Our starting design is a nanobody of 113 residues, set against a DUF4329 domain-containing protein from Roseovarius. Every structure here is a model, and every effect on binding comes from calculation rather than experiment.

The target sequence is: MRIIAFLALLAATPSAAPAQTADEIGVARHVLSQAQARSVAENREYCGYIGYTAAGQLATTRPRRGHLNYCQPSWPEGLRVVASWHTHGAYDDNAWSEVPTVNDIRADKGEGINGYVGTPAGRLWFLDTRRMEVRQLCSPGCIPADPRHVMGAEGPIARAYTLRELMRREAAQFP

The starting nanobody is: DVQLQASGGGSVQAGGSLRLSCVASQNIVGFNVMGWYRQVPGSQRERVALIQPDIGELAGSVEGRFTISRDNAKNSIYLQMNNLKPEDSAVYYCRAFNRYKYWGQGTQVTVSS

Co-folded model of the target and the binder:
């Protein structure tokens, strides 16, 4: 019997994300607030990870400067990663930026972590990969908002979406 | 900024096959939805197919005959069109969505009886 499949199965199997903590939320809000001004000014995503050091301290990676519509942070050494974070750039009335995407939550699920998204309106979203849901942790303006943001520009925005609701919302942009 | 280049159109007899390709100027992993539309002169563009990361959906009129697929390594989506009919004749456009909606230039498909 060969043992090779045992190691490959462990490496390929997604693990459940660690449970969210109140300290984790505070760190996410802080790092997103700090990145928001540049994200808005440059209309570019910024991203990183949140995790624990060997000493048990919650830490973040250095912000990665991304692109207009995506950002890929490098996986850190020396952190036990619990979540990703990223911003959605500046307000644009031709853009859909206020809700995390199916891609956002699937990427976090694939990495075995949760996620945090900050939006141009200053919404803070939690991407719960154990439930495959996204939910607002606080109202618009929770992190610094783009002052050009127009409320209601993307239509009604729910407090939470399941994965299937996100898929339907995104497909509805393709009438 | 984003360019979508559709190709693979042409003329074919009814019952034939064609494969359309759409190559993006950026990494398609970042698009939430991509798809194909078609337009006959004098009509609105109609959706033929869409694809999200793991799931494709086809219009009822082409279900069973067409297949949409995604190749992240080639930065492309494809529309495989089998058992083509004269009513499939149209200009075909690819479309992509992330924060913004993008259209490609069209490629003509002509199916003769």
């Amino acid at each position: 019997m060969r043992i090779i499949a045992f190691l490959a199965l462990l490496a390929a199997t997604p693990s459940a994300a660690p449970a969210q903590t109140a300290d984790e939320i505070g760190v996410a809000r802080h790092v997103l607030s700090q990145a928001q001004a540049r994200s808005v000014a440059e209309n570019r995503e910024y991203c990183g990870y949140i995790g624990y050091t060997a000493a048990g301290q919650l830490a973040t990676t250095r912000p990665r400067r991304g692109h207009l519509n995506y950002c890929q942070p490098s996986w850190p050494e020396g952190l036990r990663v619990v979540a990703s974070w990223h911003t959605h750039g500046a307000y644009d009335d031709n853009a859909w930026s206020e809700v995390p995407t199916v891609n956002d939550i699937r990427a976090d699920k694939g990495e075995g972590i949760n996620g945090y998204v900050g939006t141009p309106a200053g919404r803070l979203w939690f991407l719960d990969t154990r439930r495959m849901e996204v939910r607002q942790l606080c109202s618009p303006g929770c992190i610094p908002a783009d002052p050009r943001h127009v409320m209601g520009a993307e239509g009604p925005i729910a407090r939470a979406y399941t994965l299937r609701e996100l898929m339907r919302r995104e497909a509805a942009q393709f009438p | 900024d984003v360019q979508l280049q559709a190709s693979g159109g042409g003329s074919v007899q009814a019952g034939g096959s064609l494969r359309l390709s759409c190559v993006a100027s950026q990494n398609i992993v970042g698009f939430n939805v991509m798809g194909w539309y078609r337009q006959v002169p004098g009509s609105q563009r109609e959706r033929v197919a869409l694809i999200q990361p793991d799931i494709g959906e086809l219009a009822g009129s082409v279900e069973g005959r067409f297949t949409i697929s995604r190749d992240n390594a080639k930065n492309s989506i494809y529309l495989q069109m089998n058992n083509l009919k004269p009513e499939d004749s149209a200009v075909y456009y690819c479309r992509a969505f992330n924060r913004y909606k993008y259209w490609g230039q069209g490629t003509q498909v002509t199916v003769s009886s």

Numbering runs sequentially along each chain, with no antibody scheme. The nanobody sits against two neighbouring parts of the target. Binder V33, Y37, R47, L50, R95 and F97 gather around target F174, near the end of the chain. In CDR3, binder R99 and Y100 reach into loops that include target L68, H88 and D92 through S97. Toward the edges, CDR1 touches target N69 and N103, and CDR2 meets target R106 and M167.

We begin with F97W/Y100S, and the predicted effect is negative. Binder F97 packs on target W96 and F174, and the larger tryptophan adds T101, E170 and Q173. Binder Y100, however, lies against target L68, D92, N94 and A95 and hydrogen bonds to D92, while serine hardly reaches that loop. Losing the tyrosine may outweigh the added packing, though the two mutations are not separated.

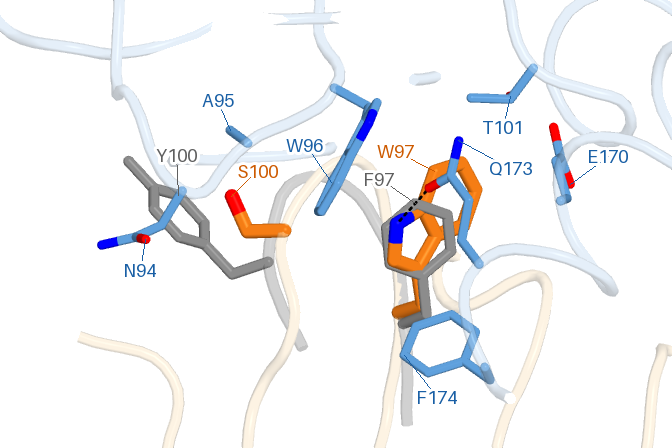
F97W/Y100S beside target N94, A95, W96, T101, E170, Q173 and F174, with old side chains in gray, new ones in orange and target residues in blue. Each close-up shows one of several predicted models, with close polar atoms joined by dashes; the discussion ignores those that don't recur across predictions.

Next, Q26M/R99M leaves predicted binding about the same. Binder position 26 trades a hydrogen bond to target N69 for packing on Y70. At 99, methionine cannot make arginine's side-chain hydrogen bonds, but it still packs on target H88 and S97 and keeps the backbone pairing with W96. Packing may make up for the polar losses. The start remains the running best.

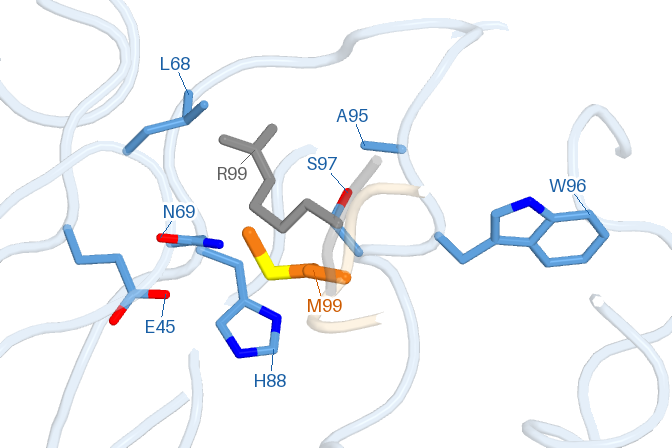
R99M among target E45, L68, N69, H88, A95, W96 and S97.

F31A/N98G is a far poorer predicted binder. Binder F31 only grazes target N103 and N98 rests on target N69, yet with both side chains cut back, the model finds no reliable placement. Such modest contacts do not explain this; the residues may help shape their own loops.

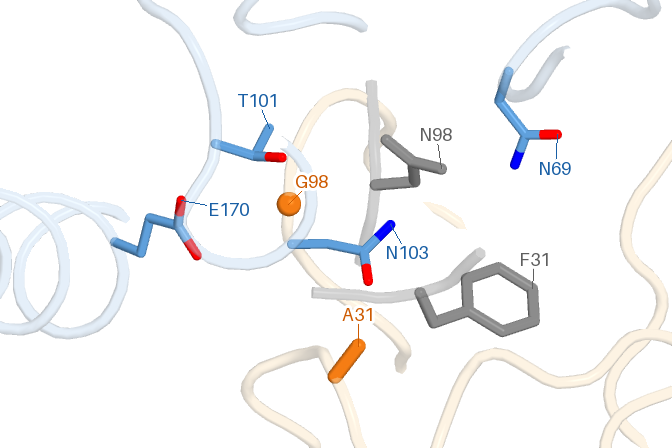
N98G and F31A, with target N69, T101, N103 and E170.

With N32E/R95K, the predicted effect is strongly positive. Binder N32 scarcely meets the target, whereas glutamate hydrogen bonds to target T101 and the backbone of V102 and N103. Backbone NH groups at the start of a helix are good partners for a carboxylate, which may offset the like charge of nearby target E170. Binder K95 keeps the packing on target F174 and adds a hydrogen bond to the Q173 backbone. The pair shares the credit and becomes the running best.

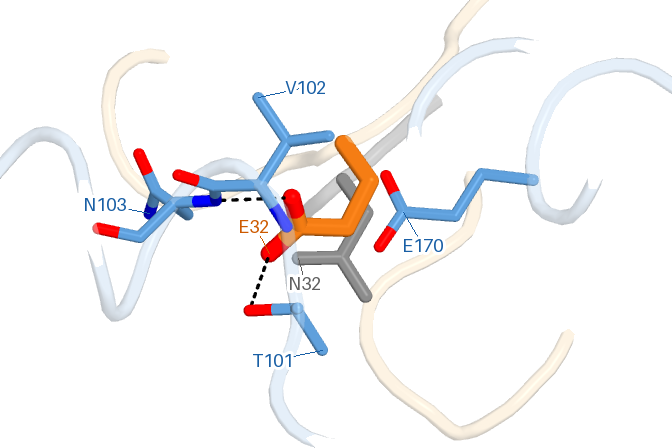
N32E beside target T101, V102, N103 and E170.

On that background, F31Y/Y100N has a strongly negative predicted effect. No dependable pose emerges, so there are no new contacts to read. Asparagine removes the ring that lay along the target's D92 loop, while tyrosine adds a hydroxyl where the binder only brushed target N103. Either could contribute.

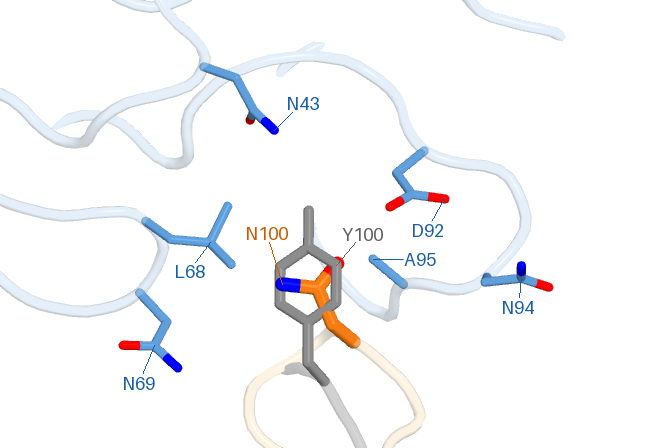
Y100N, with target N43, L68, N69, D92, N94 and A95.

E32D/M34L makes little difference to predicted binding. The shorter aspartate gives up the bond to the target V102 backbone but keeps those to T101 and the N103 backbone, suggesting that either acid can serve here. Binder position 34 just skims target F174 with either side chain. We keep E32 and M34.

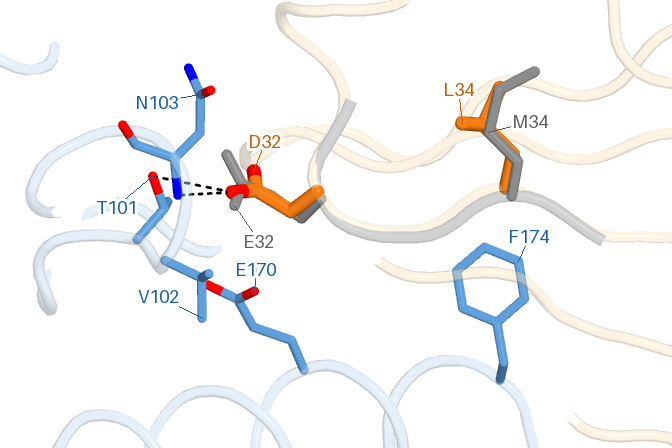
E32D/M34L near target T101, V102, N103, E170 and F174.

R99L/Y100W gives a much poorer predicted binder, with no trustworthy pose. In the running best, binder R99 forms a salt bridge with target E45 and hydrogen bonds to S97 and the L68 and H88 backbones. Leucine's side chain can do none of this, and tryptophan lacks the hydroxyl that Y100 offers target D92. Since methionine was tolerated at 99, lost charge alone is an unlikely explanation; shape may matter at either position.

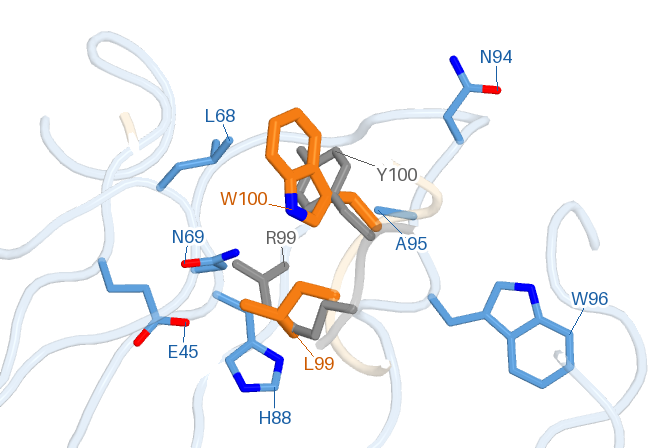
R99L/Y100W, with target E45, L68, N69, H88, N94, A95 and W96.

For F97M/N98S, the predicted effect is negative. Methionine at binder 97 still packs on target E170, Q173 and F174 but loses W96, while serine at 98 stays in contact with target N69. Binder R47 also slips off target F174. A flexible chain may fill the space between the target's two aromatic residues less well than a ring.

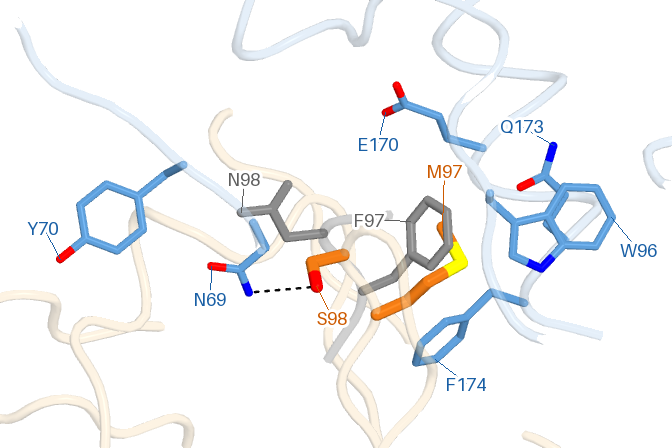
F97M/N98S beside target N69, Y70, W96, E170, Q173 and F174.

P53G/A96W is a far poorer predicted binder. Binder position 53 loses its faint touch on target R106, and the tryptophan at 96 makes no more of target F174 than alanine did. The whole nanobody shifts, and its E32 lets go of target T101. Bulk at 96, or new flexibility at 53, may disturb how the loops are presented.

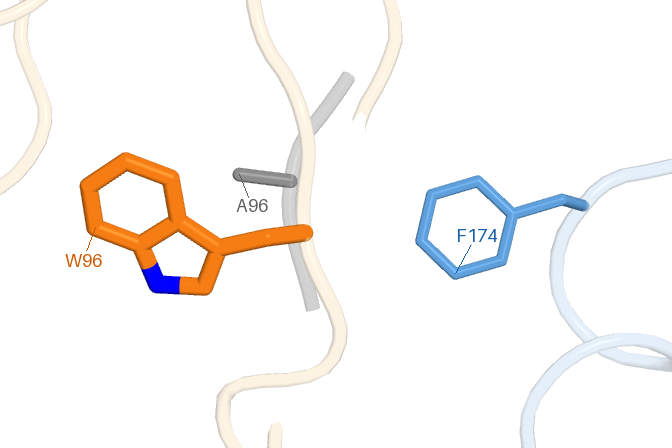
A96W near target F174.

Now comes G30L, whose predicted effect is positive. Glycine at this CDR1 position offers only a backbone hydrogen bond to target N103. Leucine gives that up and packs on target M1, I3 and Y70, a hydrophobic patch that suits a branched, nonpolar side chain. Binder R99 also changes partners, but the new packing is the most direct explanation. L30 joins the running best.

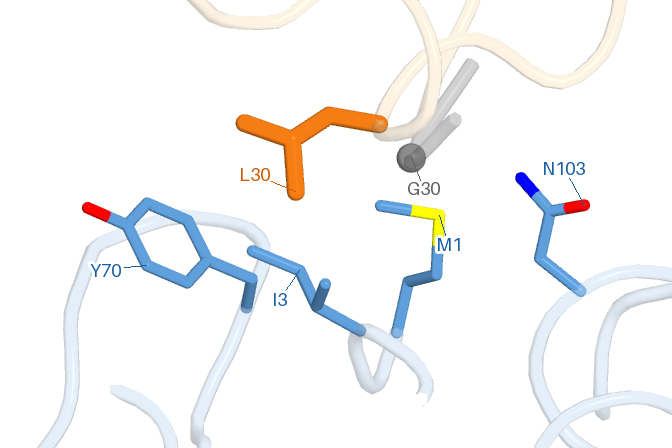
G30L with target M1, I3, Y70 and N103.

The predicted effect of G35Q/F97L is strongly negative. Leucine at binder 97 holds on to target Q173 and meets E170, but loses both W96 and F174. Glutamine at 35 makes only glancing contact with target A171 and Q173, and binder V33 and Y37 come off F174. The packing around that ring seems to unravel, through the missing phenylalanine, crowding from glutamine, or both.

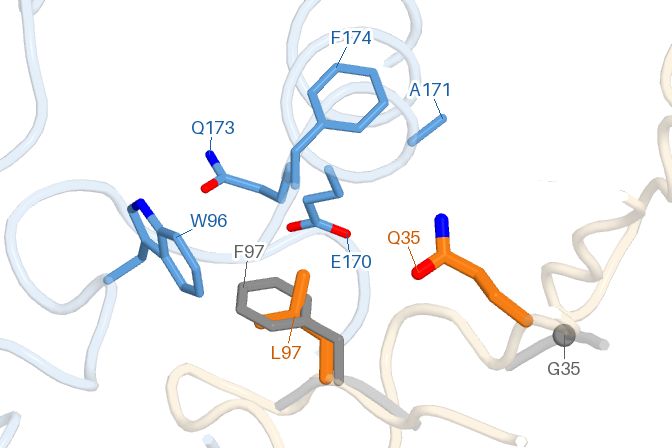
F97L/G35Q beside target W96, E170, A171, Q173 and F174.

N98S/Y102L yields a poorer predicted binder. Serine at binder 98 keeps a backbone hydrogen bond with target N69 but stops packing on it, and position 102 loses its light touch on target L68 and N69. Farther away, binder V29 and E32 lose their bonds to target N103 and T101, respectively, so small CDR3 changes may alter how CDR1 sits.

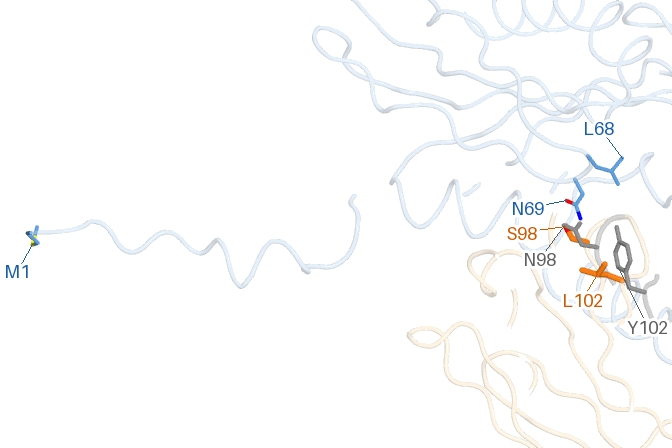
N98S/Y102L near target M1, L68 and N69.

Taken alone, Y100N has a negative predicted effect. Asparagine is too short to reproduce the tyrosine's packing on target L68, D92, N94 and A95, and the hydrogen bond to D92 disappears. This isolates the value of binder Y100. The loss is milder than with F31Y/Y100N, hinting that F31Y contributed there, although that design also lacked L30.

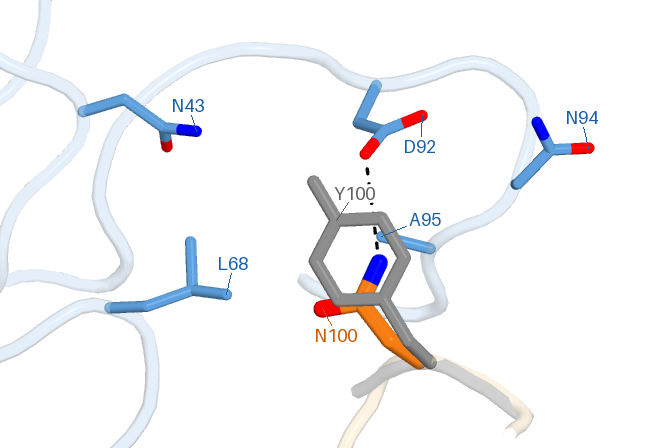
Y100N beside target N43, L68, D92, N94 and A95.

F97T, also on its own, is a much poorer predicted binder. Threonine still touches target F174 but cannot span to W96 and Q173 as phenylalanine does. Binder V33 and Y37 lose their packing on F174 too. The ring at 97 thus appears to support its neighbours' contacts as well as making its own.

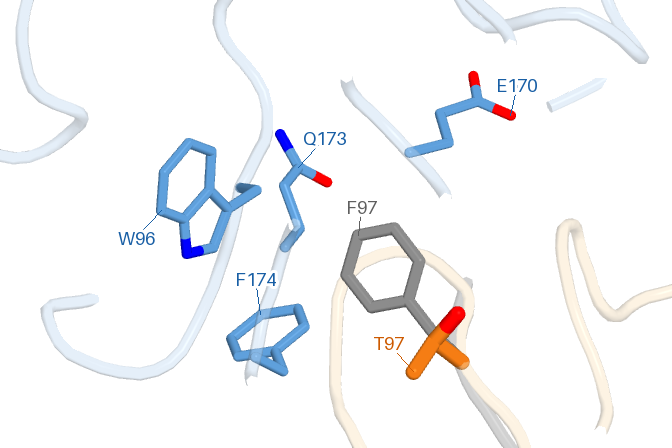
F97T among target W96, E170, Q173 and F174.

With L50Y/A96K, the predicted effect is strongly negative. Binder L50 packs on target F174, whereas the tyrosine finds no lasting contact, and lysine at 96 merely brushes target N69. The nanobody moves, pulling its L30 from target Y70 and its E32 from its bond with T101. Either larger side chain may be hard to fit in the original pose.

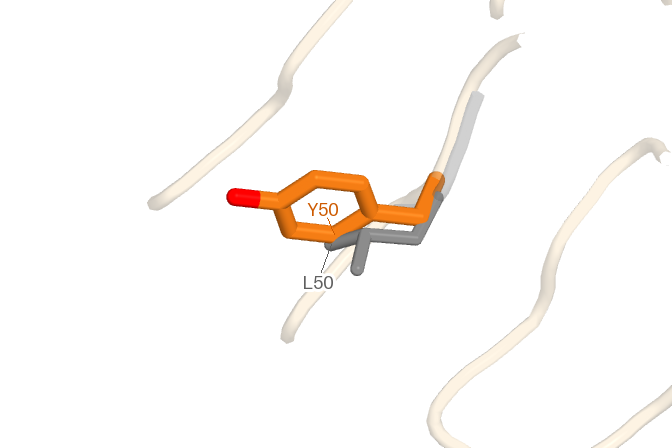
L50Y, with the old binder laid onto the new pose and no target residue close enough to draw.

A96I/Y100R comes out as a far poorer predicted binder. Arginine at binder 100 forms a salt bridge with target D92 and packs on L68 and A95, but loses the packing on D92 and N94. Isoleucine at 96 gains nothing against target F174. The salt bridge does not rescue the pair. Every design that enlarges binder A96 has fared badly, though always alongside another mutation.

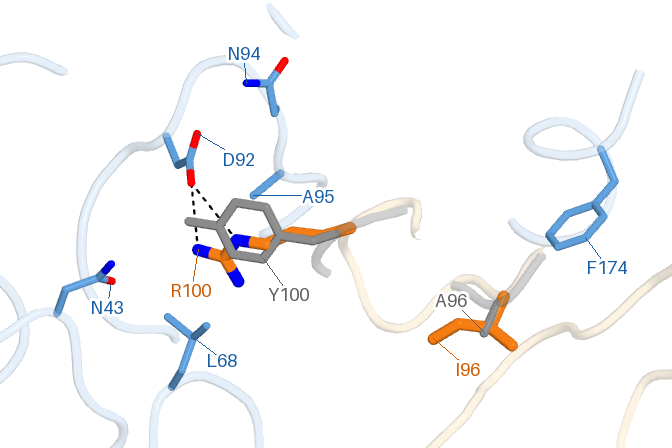
Y100R/A96I with target N43, L68, D92, N94, A95 and F174.

For L58Y, the predicted effect is neutral. Neither leucine nor tyrosine at this CDR2 position makes consistent contact with the target, and the small rearrangements around binder F97 and R99 bring no clear gain. The running best stays as it is.

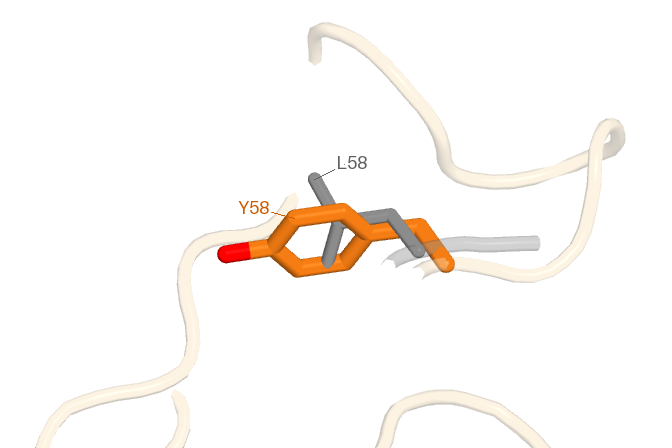
L58Y, with no target residue close enough to draw.

P53M/L58Y is a better predicted binder. Binder P53 only skims target N103 and R106, while methionine extends onto V102, R106 and M167. Its flexible, nonpolar chain suits the valine, the methionine and the aliphatic stem of the arginine. Binder Y58 again stays clear of the target and was neutral alone, so P53M probably accounts for the gain. Both mutations are carried forward.

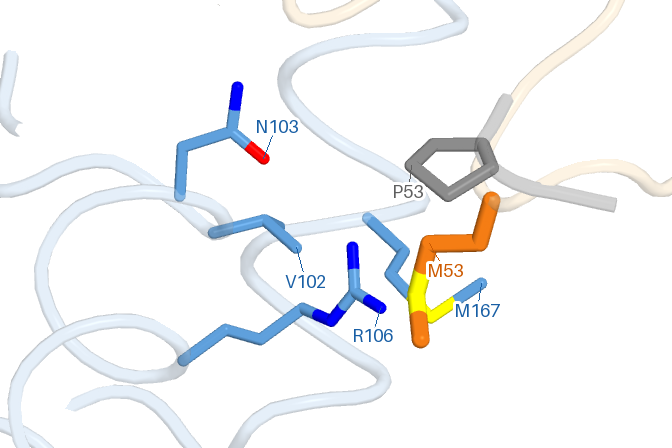
P53M with target V102, N103, R106 and M167.

That design is the best overall. It carries G30L/N32E/P53M/L58Y/R95K and is a far better predicted binder than the start, with a confidently modelled interface.

Its sequence is: DVQLQASGGGSVQAGGSLRLSCVASQNIVLFEVMGWYRQVPGSQRERVALIQMDIGEYAGSVEGRFTISRDNAKNSIYLQMNNLKPEDSAVYYCKAFNRYKYWGQGTQVTVSS

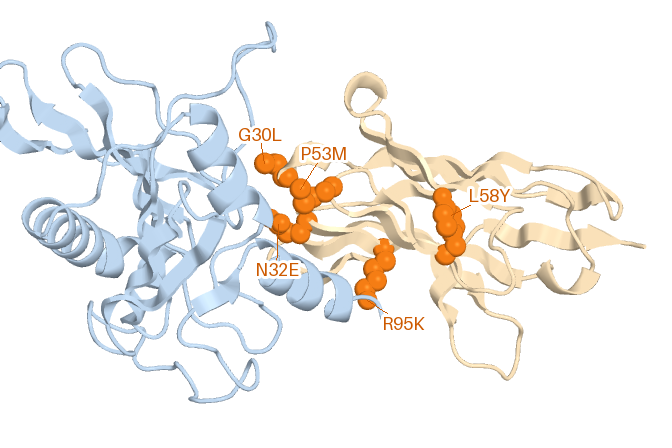
The whole final complex, with the target in pale blue, the binder in pale orange and side chains that differ from the start as orange spheres.

So what does this target want? The predictions favor a close fit around target F174, built from binder V33, Y37, R47, L50, K95 and especially F97, whose ring also reaches target W96. At binder 100 they favor tyrosine, which both packs along the target's D92 loop and hydrogen bonds to it. Binder 99 seems to need a long, unbranched side chain, with arginine retained and methionine tolerated.

In CDR1 and CDR2, the predictions favor an acid at binder 32, facing target T101 and the start of the following helix, which arrived together with lysine at 95. They also favor hydrophobic side chains that reach unused surface: leucine at binder 30 for target M1, I3 and Y70, and methionine at binder 53 for target V102, R106 and M167.

The changes to avoid, by these predictions, are smaller or nonaromatic residues at binder 97 and replacements for Y100. With less certainty, since they come only from paired mutations, the results also argue against adding bulk at binder 35, 50 or 96, and against altering F31 or N98.